Antibody Fv variants against a bacterial plasmid stabilization protein

The target is a bacterial plasmid stabilization protein: MNYAFHPEALQEYLDGVSWYAHISPRVAEAFILDAEGAIERILTHPRAWPVLEDDVRRCLLKRFPFAIYYCIEDAAITLYAVMHTSRRPGYWRSRTE

The starting Fv, with heavy (HC) and light (LC) chains each numbered sequentially: VH: EVKLHQSGAELVNPGASVKISCKAPGYIFTAFFVEWVKQRPGHGLEWIGEILPILDITNYNEKFKDKATFTADTSSNTAYMQLSSLTSDDSAVYYCAKSGKEYWGQGTTVTVSS VL: DIELTQSPSSMYASLGERVTITCKASQDVDGGLNWFQQKPGKSPKTLIYHADNLQDGVPSRFSGSGSGQDYSLIISSLEFEDMGIYYCLQSYSDELTFGGGTKLELK

Folding the sequences together gives this model.
Amino acid sequence: MNYAFHPEALQEYLDGVSWYAHISPRVAEAFILDAEGAIERILTHPRAWPVLEDDVRRCLLKRFPFAIYYCIEDAAITLYAVMHTSRRPGYWRSRTE
Amino acid sequence: EVKLHQSGAELVNPGASVKISCKAPGYIFTAFFVEWVKQRPGHGLEWIGEILPILDITNYNEKFKDKATFTADTSSNTAYMQLSSLTSDDSAVYYCAKSGKEYWGQGTTVTVSS
Amino acid sequence: DIELTQSPSSMYASLGERVTITCKASQDVDGGLNWFQQKPGKSPKTLIYHADNLQDGVPSRFSGSGSGQDYSLIISSLEFEDMGIYYCLQSYSDELTFGGGTKLELK
Repeated sequence: MNYAFHPEALQEYLDGVSWYAHISPRVAEAFILDAEGAIERILTHPRAWPVLEDDVRRCLLKRFPFAIYYCIEDAAITLYAVMHTSRRPGYWRSRTE
Repeated sequence: EVKLHQSGAELVNPGASVKISCKAPGYIFTAFFVEWVKQRPGHGLEWIGEILPILDITNYNEKFKDKATFTADTSSNTAYMQLSSLTSDDSAVYYCAKSGKEYWGQGTTVTVSS
Repeated sequence: DIELTQSPSSMYASLGERVTITCKASQDVDGGLNWFQQKPGKSPKTLIYHADNLQDGVPSRFSGSGSGQDYSLIISSLEFEDMGIYYCLQSYSDELTFGGGTKLELK
């Protein structure tokens, strides 16, 4: 199954990577692997997580305080947010149109 | 299976430079570290350093900081390592690997003529 | 730099034998210890990452254990295809280091 980042979600992901890389390359590597693991789980079982609103679903990272918000559209996955879990839900709504 | 593809073997004169490429077709290259590793016969594996291409962040083993230079072209999913001022001690097989170490390149043999 | 000491440097073992290879770090690496197999003329292949996680596609006869400074790679029942050199790598510090390797040969 194919996937793509919404441009703002990609920027959020890279901002997280940058933040952790300034702490340590090893922490950034762990964050990247955790995010890739979450994306892999989404791609393998795209309907495993409940719909929250407007067909948007959420998958939590295992080690880092982040969640990936996504939709299934025409047999493809769009990642709409890579959100630190301390942020308010819903700030990403405009990204879904 | 995803594999890293490295440039071919190099036979070079002492004092020259070489540039080894490491291409990662079929996945997002820019979101991970590329590790560079040296292997001489009888000397095991040595870590040279790494690059995170999307942020142009490099991290060198102190031993190699004056020998190796890392660059990357994110549009082609290719990382590069340049080795300068080559001597016989630089004759080795050089590997690239993805930071999760799940995928290794096939190796690039560099032979510095005596 | 964190030094890794592998033991033994080489060994012979019989098919079906349980094999244990150890890696001792000069300081605590908090589970940031990985294991690789390299066969002659081939690139290294990941077996175990983060001390005890089996890499996808690696046979279940391989396992990793350990914490702190002391780590082990275990092959529960040696197969012919398991011959080669085994390396540990610490990925805890900003500068990564390999162990010296363990050559495993059949009797």

Every structure and binding outcome here is computed, not measured.

With HC S99R/E102G, predicted binding comes out far weaker than for the starting design, our first incumbent. HC Ser99 rests against target Glu29, while HC Glu102 has no steady partner. Arginine would complement Glu29 in charge but may be too long for this spot. The variant has no reliable docked position, so that remains an inference.

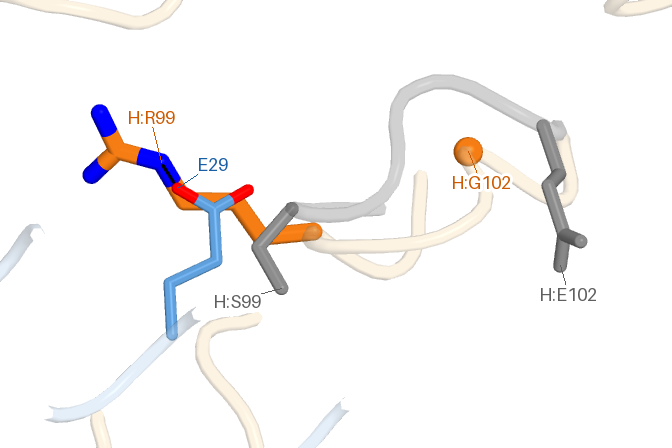
HC S99R/E102G near target Glu29, with old side chains gray, new ones orange and target residues blue. Throughout, dashed lines are the polar contacts of just the one model drawn; the description keeps to bonds found in a majority of the models.

The modelled interface after HC I28F/L52F is plausibly much less stable. In the incumbent, HC Ile28 grazes target Tyr3, and HC Leu52 grazes target Val17 and Ile32. Rigid rings may fit these edges poorly, but no dependable complex emerges to show it.

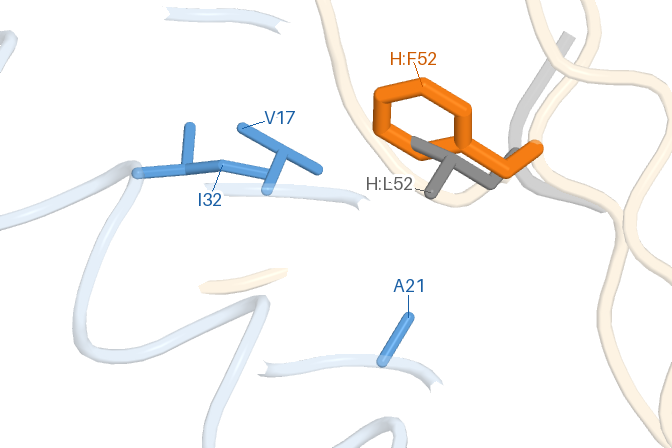
HC L52F with target Val17, Ala21 and Ile32.

Combining HC F33L with LC S91T/D94S is predicted to leave the Fv far less able to bind, with its placement uncertain. HC Phe33 covers target Pro25, Ala28 and Glu29. LC Asp94 hydrogen-bonds to target Ser24 and, through backbone, to Arg26, which LC Ser91 only brushes. Shrinking both the ring and the aspartate probably undermines this patch.

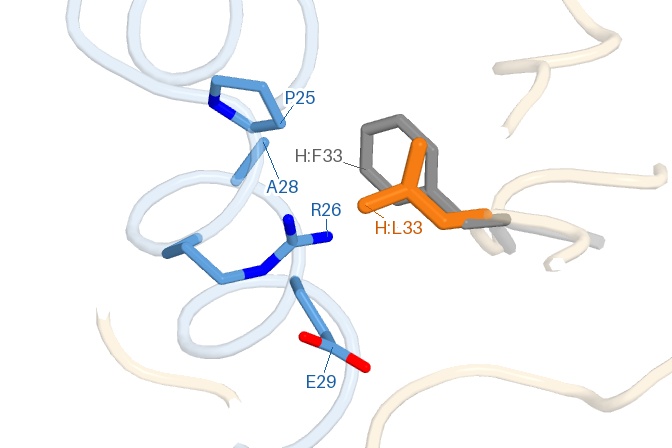
HC F33L overlaid on the earlier pose, with target Pro25, Arg26, Ala28 and Glu29.

Judged against the incumbent, HC S99R with LC Y92W confers greatly diminished predicted binding and no convincing pose. LC Tyr92 only skims target Arg26, and tryptophan adds bulk there. This second setback involving HC Arg99 suggests that the serine's place beside target Glu29 is cramped, though neither variant isolates it.

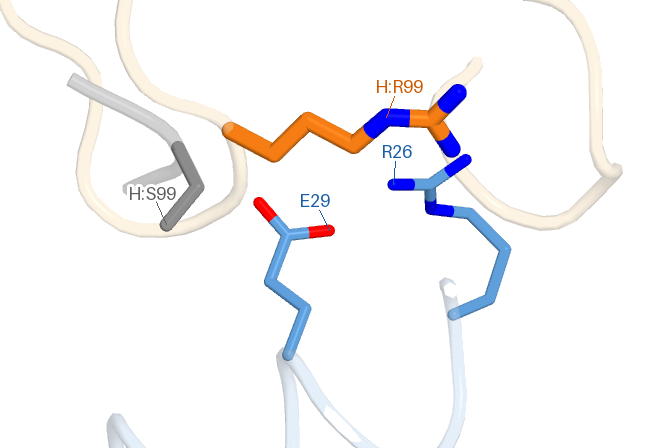
HC S99R overlaid on the earlier pose, with target Arg26 and Glu29.

With HC F33M/L55R and LC S91G, computed binding comes out weaker, and the docking is unresolved. Methionine lacks the flat face HC Phe33 lays over target Pro25, and arginine puts a charge where HC Leu55 meets target Val17 and Ser18. Either could hurt, as could loosening the LC loop with glycine.

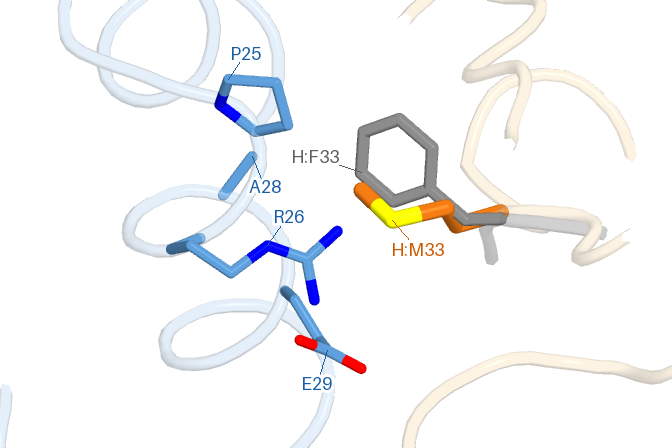
HC F33M with target Pro25, Arg26, Ala28 and Glu29.

After HC F32L/I57P and LC D94E, the predicted interface is much less stable and cannot be placed reliably. HC Phe32 and Ile57 make only glancing contact with target Ile32 and Ala21, respectively. Proline may distort CDR-H2, while glutamate keeps the charge of LC Asp94 but may overshoot its hydrogen bond to target Ser24.

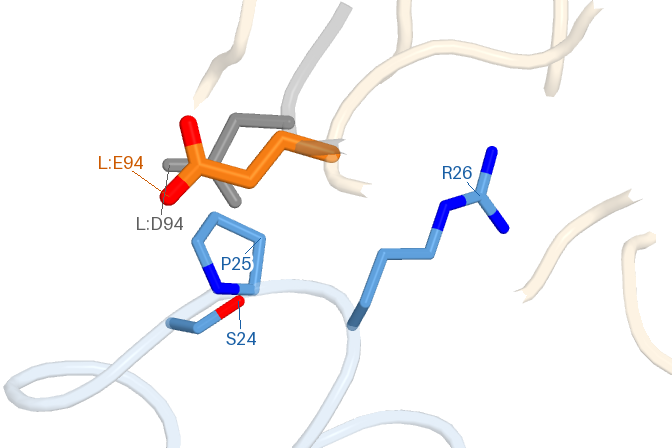
LC D94E with target Ser24, Pro25 and Arg26.

The variant carrying HC L55H/K101N and LC L96W is expected to be far less able to bind. It gives up HC Lys101's salt bridge to target Glu29, makes HC position 55 more polar beside target Val17, and enlarges LC Leu96 where it leans on target Arg26. Without a trustworthy pose, these effects cannot be separated.

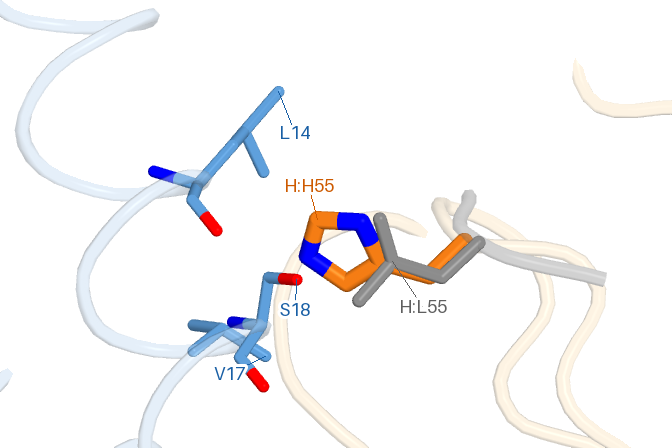
HC L55H overlaid on the earlier pose, with target Leu14, Val17 and Ser18.

Against the incumbent, HC I28L/I54F with LC S93V confers sharply diminished predicted binding, with no settled arrangement. The main contact at stake is HC Ile54 against target Leu14, an aliphatic pairing that a ring might crowd. HC Ile28 and LC Ser93 are marginal, near target Tyr3 and Arg26 respectively.

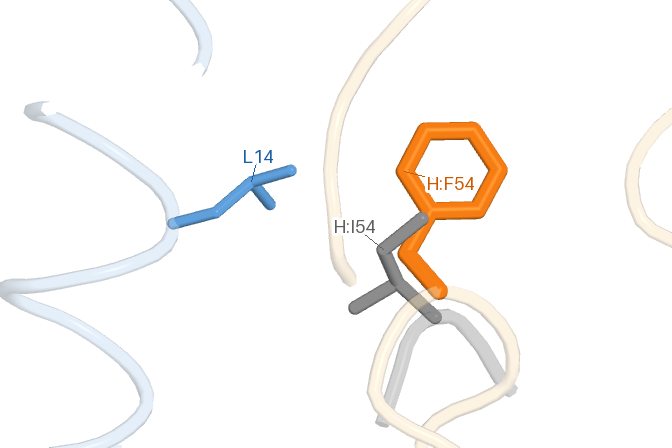
HC I54F with target Leu14.

With HC A31S/S99T and LC Y92D, modelled binding comes out far weaker and the orientation is uncertain. Serine adds polarity where HC Ala31 sits against target Tyr13, and threonine adds a branch beside target Glu29. LC Asp92 could in principle attract target Arg26, but no net benefit appears.

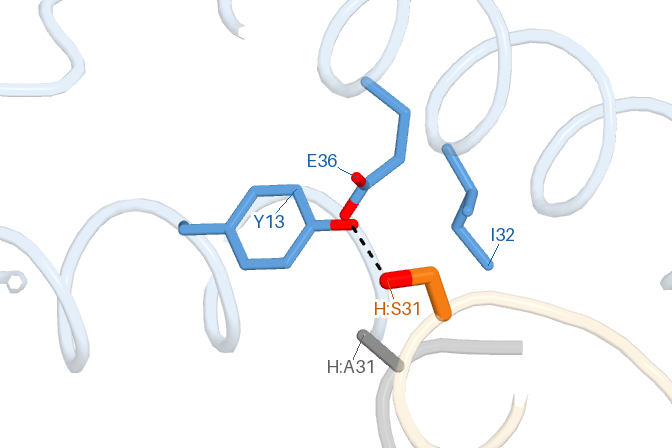
HC A31S with target Tyr13, Ile32 and Glu36.

The computed interface after HC D56G/K101R/E102G is plausibly much more stable, and this becomes the incumbent. HC Arg101 forms a salt bridge with target Glu40, whereas the lysine paired with Glu29. HC Tyr27 gains a hydrogen bond to target Glu36, and HC Ile28 settles against target Tyr3, adding a backbone hydrogen bond. Positions 56 and 102 have no steady contact before or after, but removing two carboxylates may ease the approach to an acidic surface. E102G also appeared alongside S99R, so it evidently guarantees nothing alone.

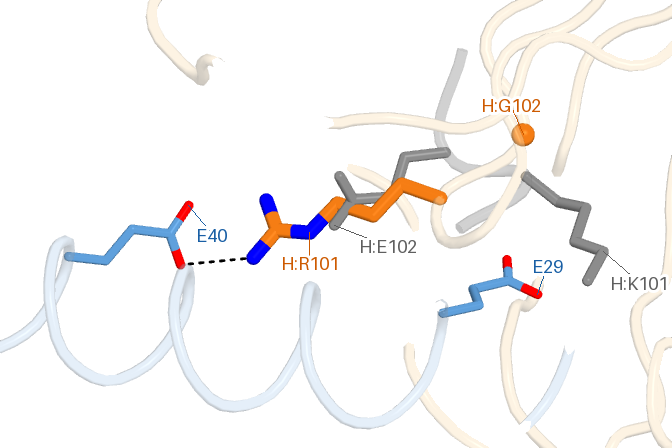
HC K101R/E102G with target Glu29 and Glu40.

HC F29S with LC G32K is predicted to leave the Fv better able to bind, and both replacements carry forward. HC Phe29 lay against target Glu36, Ile39 and Glu40; serine instead hydrogen-bonds to Glu36, perhaps suiting those acids better. LC Asp94 gains a hydrogen bond to the backbone of target Arg26. However, HC Tyr27 loses its bond, HC Ile28 and Thr30 lose packing, and LC Lys32 approaches the like-charged target Arg63, so the contacts only partly explain the gain.

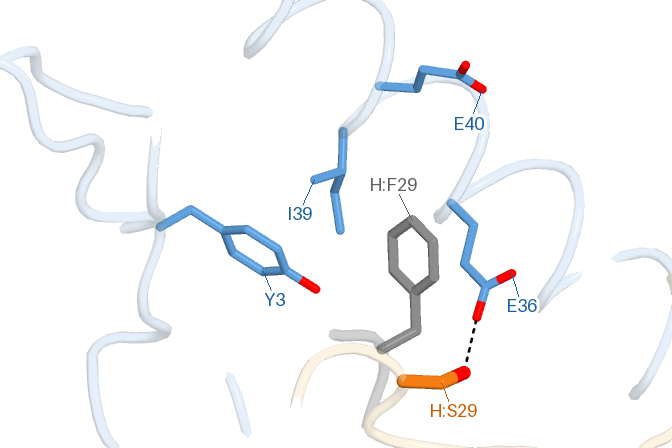
HC F29S with target Tyr3, Glu36, Ile39 and Glu40.

Judged against the new incumbent, HC T30I/G100H confers much poorer predicted binding, and the Fv shifts. HC Thr30 sat against target Tyr13, but isoleucine scarcely reaches Leu14. HC Gly100's backbone hydrogen bond to target Glu29 gives way to histidine lying on Leu33 and Glu36. New HC Tyr27 contacts apparently cannot offset losing those of HC Ser29, Ala31 and Leu55 with target Glu36, Ile32 and Val17, respectively.

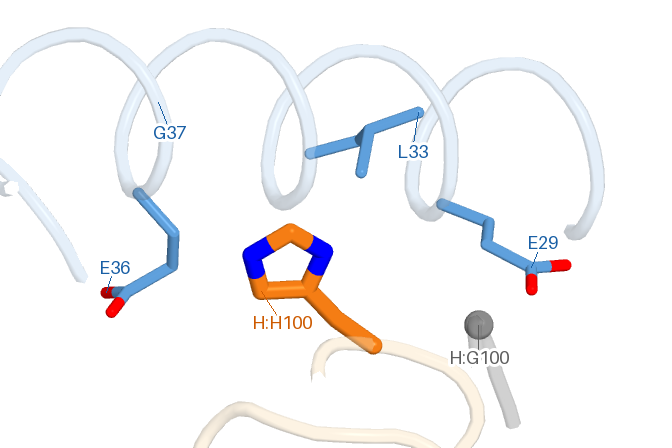
HC G100H with target Glu29, Leu33, Glu36 and Gly37.

With HC G100H and LC Y92F, predicted binding comes out about equal, so the incumbent stays. The histidine loses glycine's backbone bond and only brushes target Glu29 and Leu33, while HC Glu35 comes near Glu29. LC Phe92 skims target Arg26 as tyrosine did. Histidine can thus be accommodated, which points toward T30I as the likelier problem in the previous variant.

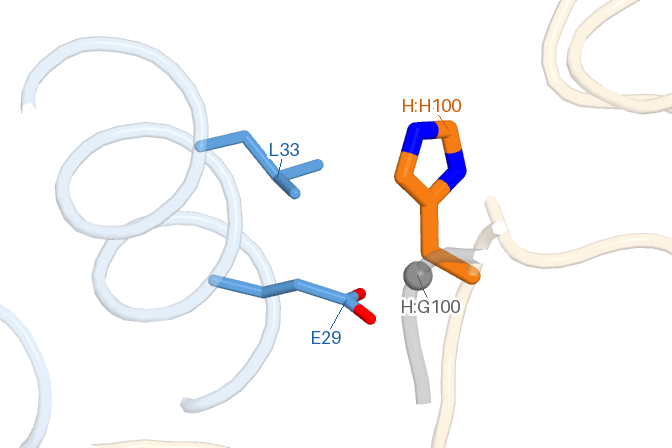
HC G100H with target Glu29 and Leu33.

The modelled interface after HC L55M and LC Y92T is plausibly far less stable. Methionine keeps leucine's contacts with target Val17 and Ser18 and adds Leu14, while LC Thr92 still grazes target Arg26. Yet HC Ser29 loses its hydrogen bond to target Glu36, LC Asp94 loses its bond to the Arg26 backbone, and HC Glu35 nears target Glu29. Extra local packing may come at the expense of polar contacts elsewhere.

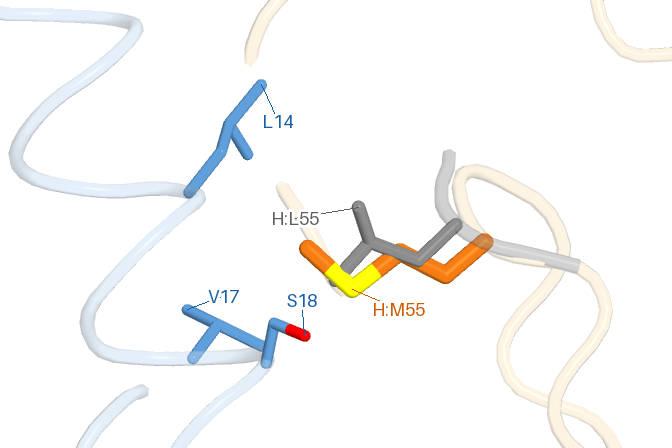
HC L55M with target Leu14, Val17 and Ser18.

HC E50Y with LC L96Q is expected to leave the Fv far less able to bind, and no credible pose remains. Both positions hold target Arg26, HC Glu50 through a salt bridge and LC Leu96 through packing. Removing the countercharge and the nonpolar support together probably leaves that arginine poorly accommodated.

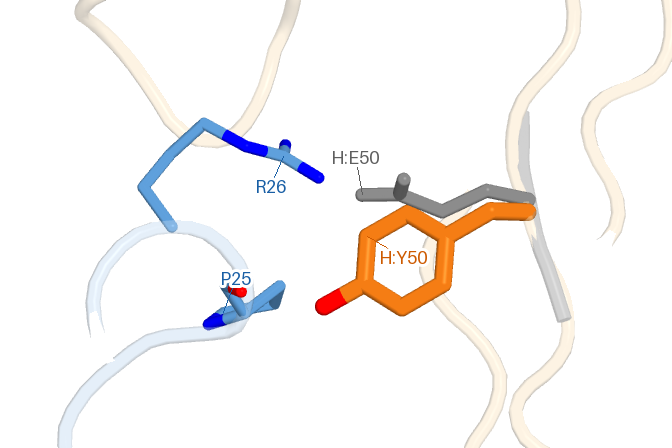
HC E50Y overlaid on the earlier pose, with target Pro25 and Arg26.

Relative to the incumbent, HC L52I/G100H confers improved predicted binding and takes its place. HC Ile52 lightly touches target Val17 and Ala21, where leucine touched Val17 and Ile32. This time HC His100 both hydrogen-bonds to and lies against target Glu29. HC Ala31, Ile57 and Arg101 gain packing on target Val17, Ser18 and Leu33, respectively, although HC Ser29, HC Ser99 and LC Asp94 each lose a hydrogen bond. Given histidine's mixed history, isoleucine may seat the Fv so that the ring becomes useful.

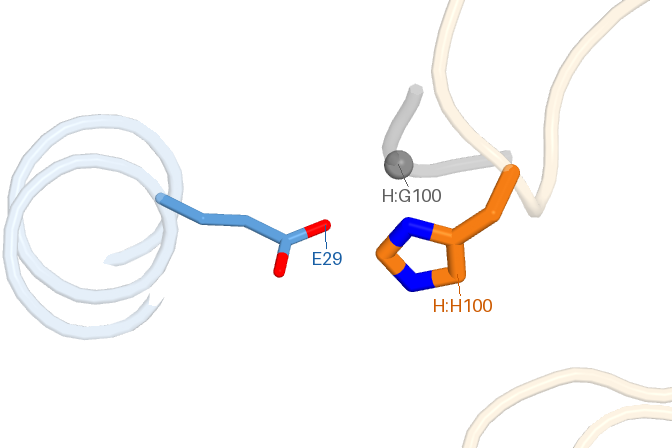
HC G100H with target Glu29, the previous binder overlaid on the new pose.

With HC I52L and LC D94K, computed binding comes out far weaker. LC Lys94 retains contact with target Pro25 but loses aspartate's hydrogen bond to Ser24, and brings positive charge toward the Arg26 region. With leucine restored, HC Ala31 loses target Val17, and HC Ile57 loses Ser18 and Ala21. HC Ser99 regains its bond to target Glu29, but HC Glu35 and Glu50 both approach that acid, probably unfavorably.

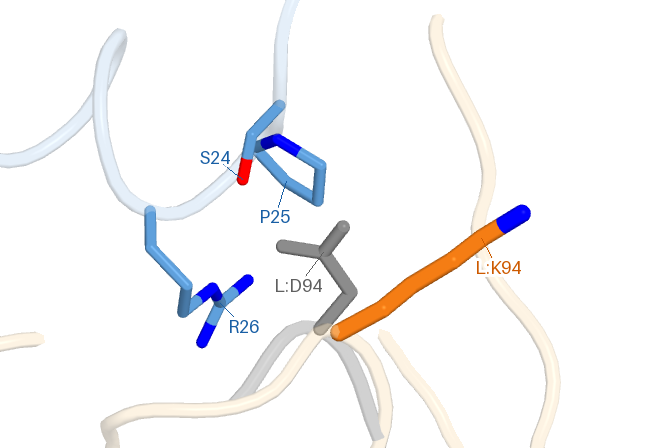
LC D94K with target Ser24, Pro25 and Arg26.

The best design overall carries HC F29S/L52I/D56G/G100H/K101R/E102G and LC G32K, and is predicted to bind far better than the start, with a confidently modelled interface: VH: EVKLHQSGAELVNPGASVKISCKAPGYISTAFFVEWVKQRPGHGLEWIGEIIPILGITNYNEKFKDKATFTADTSSNTAYMQLSSLTSDDSAVYYCAKSHRGYWGQGTTVTVSS VL: DIELTQSPSSMYASLGERVTITCKASQDVDGKLNWFQQKPGKSPKTLIYHADNLQDGVPSRFSGSGSGQDYSLIISSLEFEDMGIYYCLQSYSDELTFGGGTKLELK

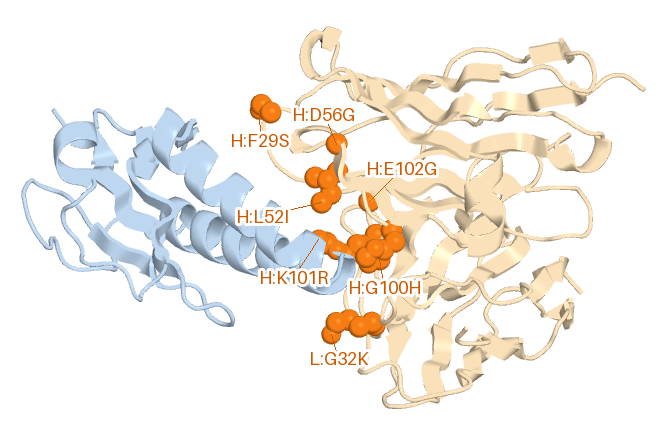
The final complex, with the target pale blue, the binder pale orange and changed side chains as orange spheres.

The predictions favor a binder that grips the target's Ser24 to Glu29 stretch. That means an aromatic HC Phe33 over Pro25 and Ala28, acidic HC Glu50 and aliphatic LC Leu96 around Arg26, and a short LC Asp94 hydrogen-bonding to Ser24. Target Glu29 suits a hydrogen-bonding partner such as HC His100, here paired with HC Ile52, while HC Arg101 lies against target Leu33. The helical surface of target Leu14, Val17, Ser18, Ala21 and Ile32 favors nonaromatic, nonpolar side chains: HC Ala31, Ile54, Leu55 and Ile57.

They disfavor enlarging HC Ser99, placing rings at HC 52 or 54, replacing HC Phe33, HC Leu55 or LC Asp94, stripping target Arg26 of its partners, and crowding target Glu29 with acids. Since every variant combines replacements, these preferences are inferences about individual positions.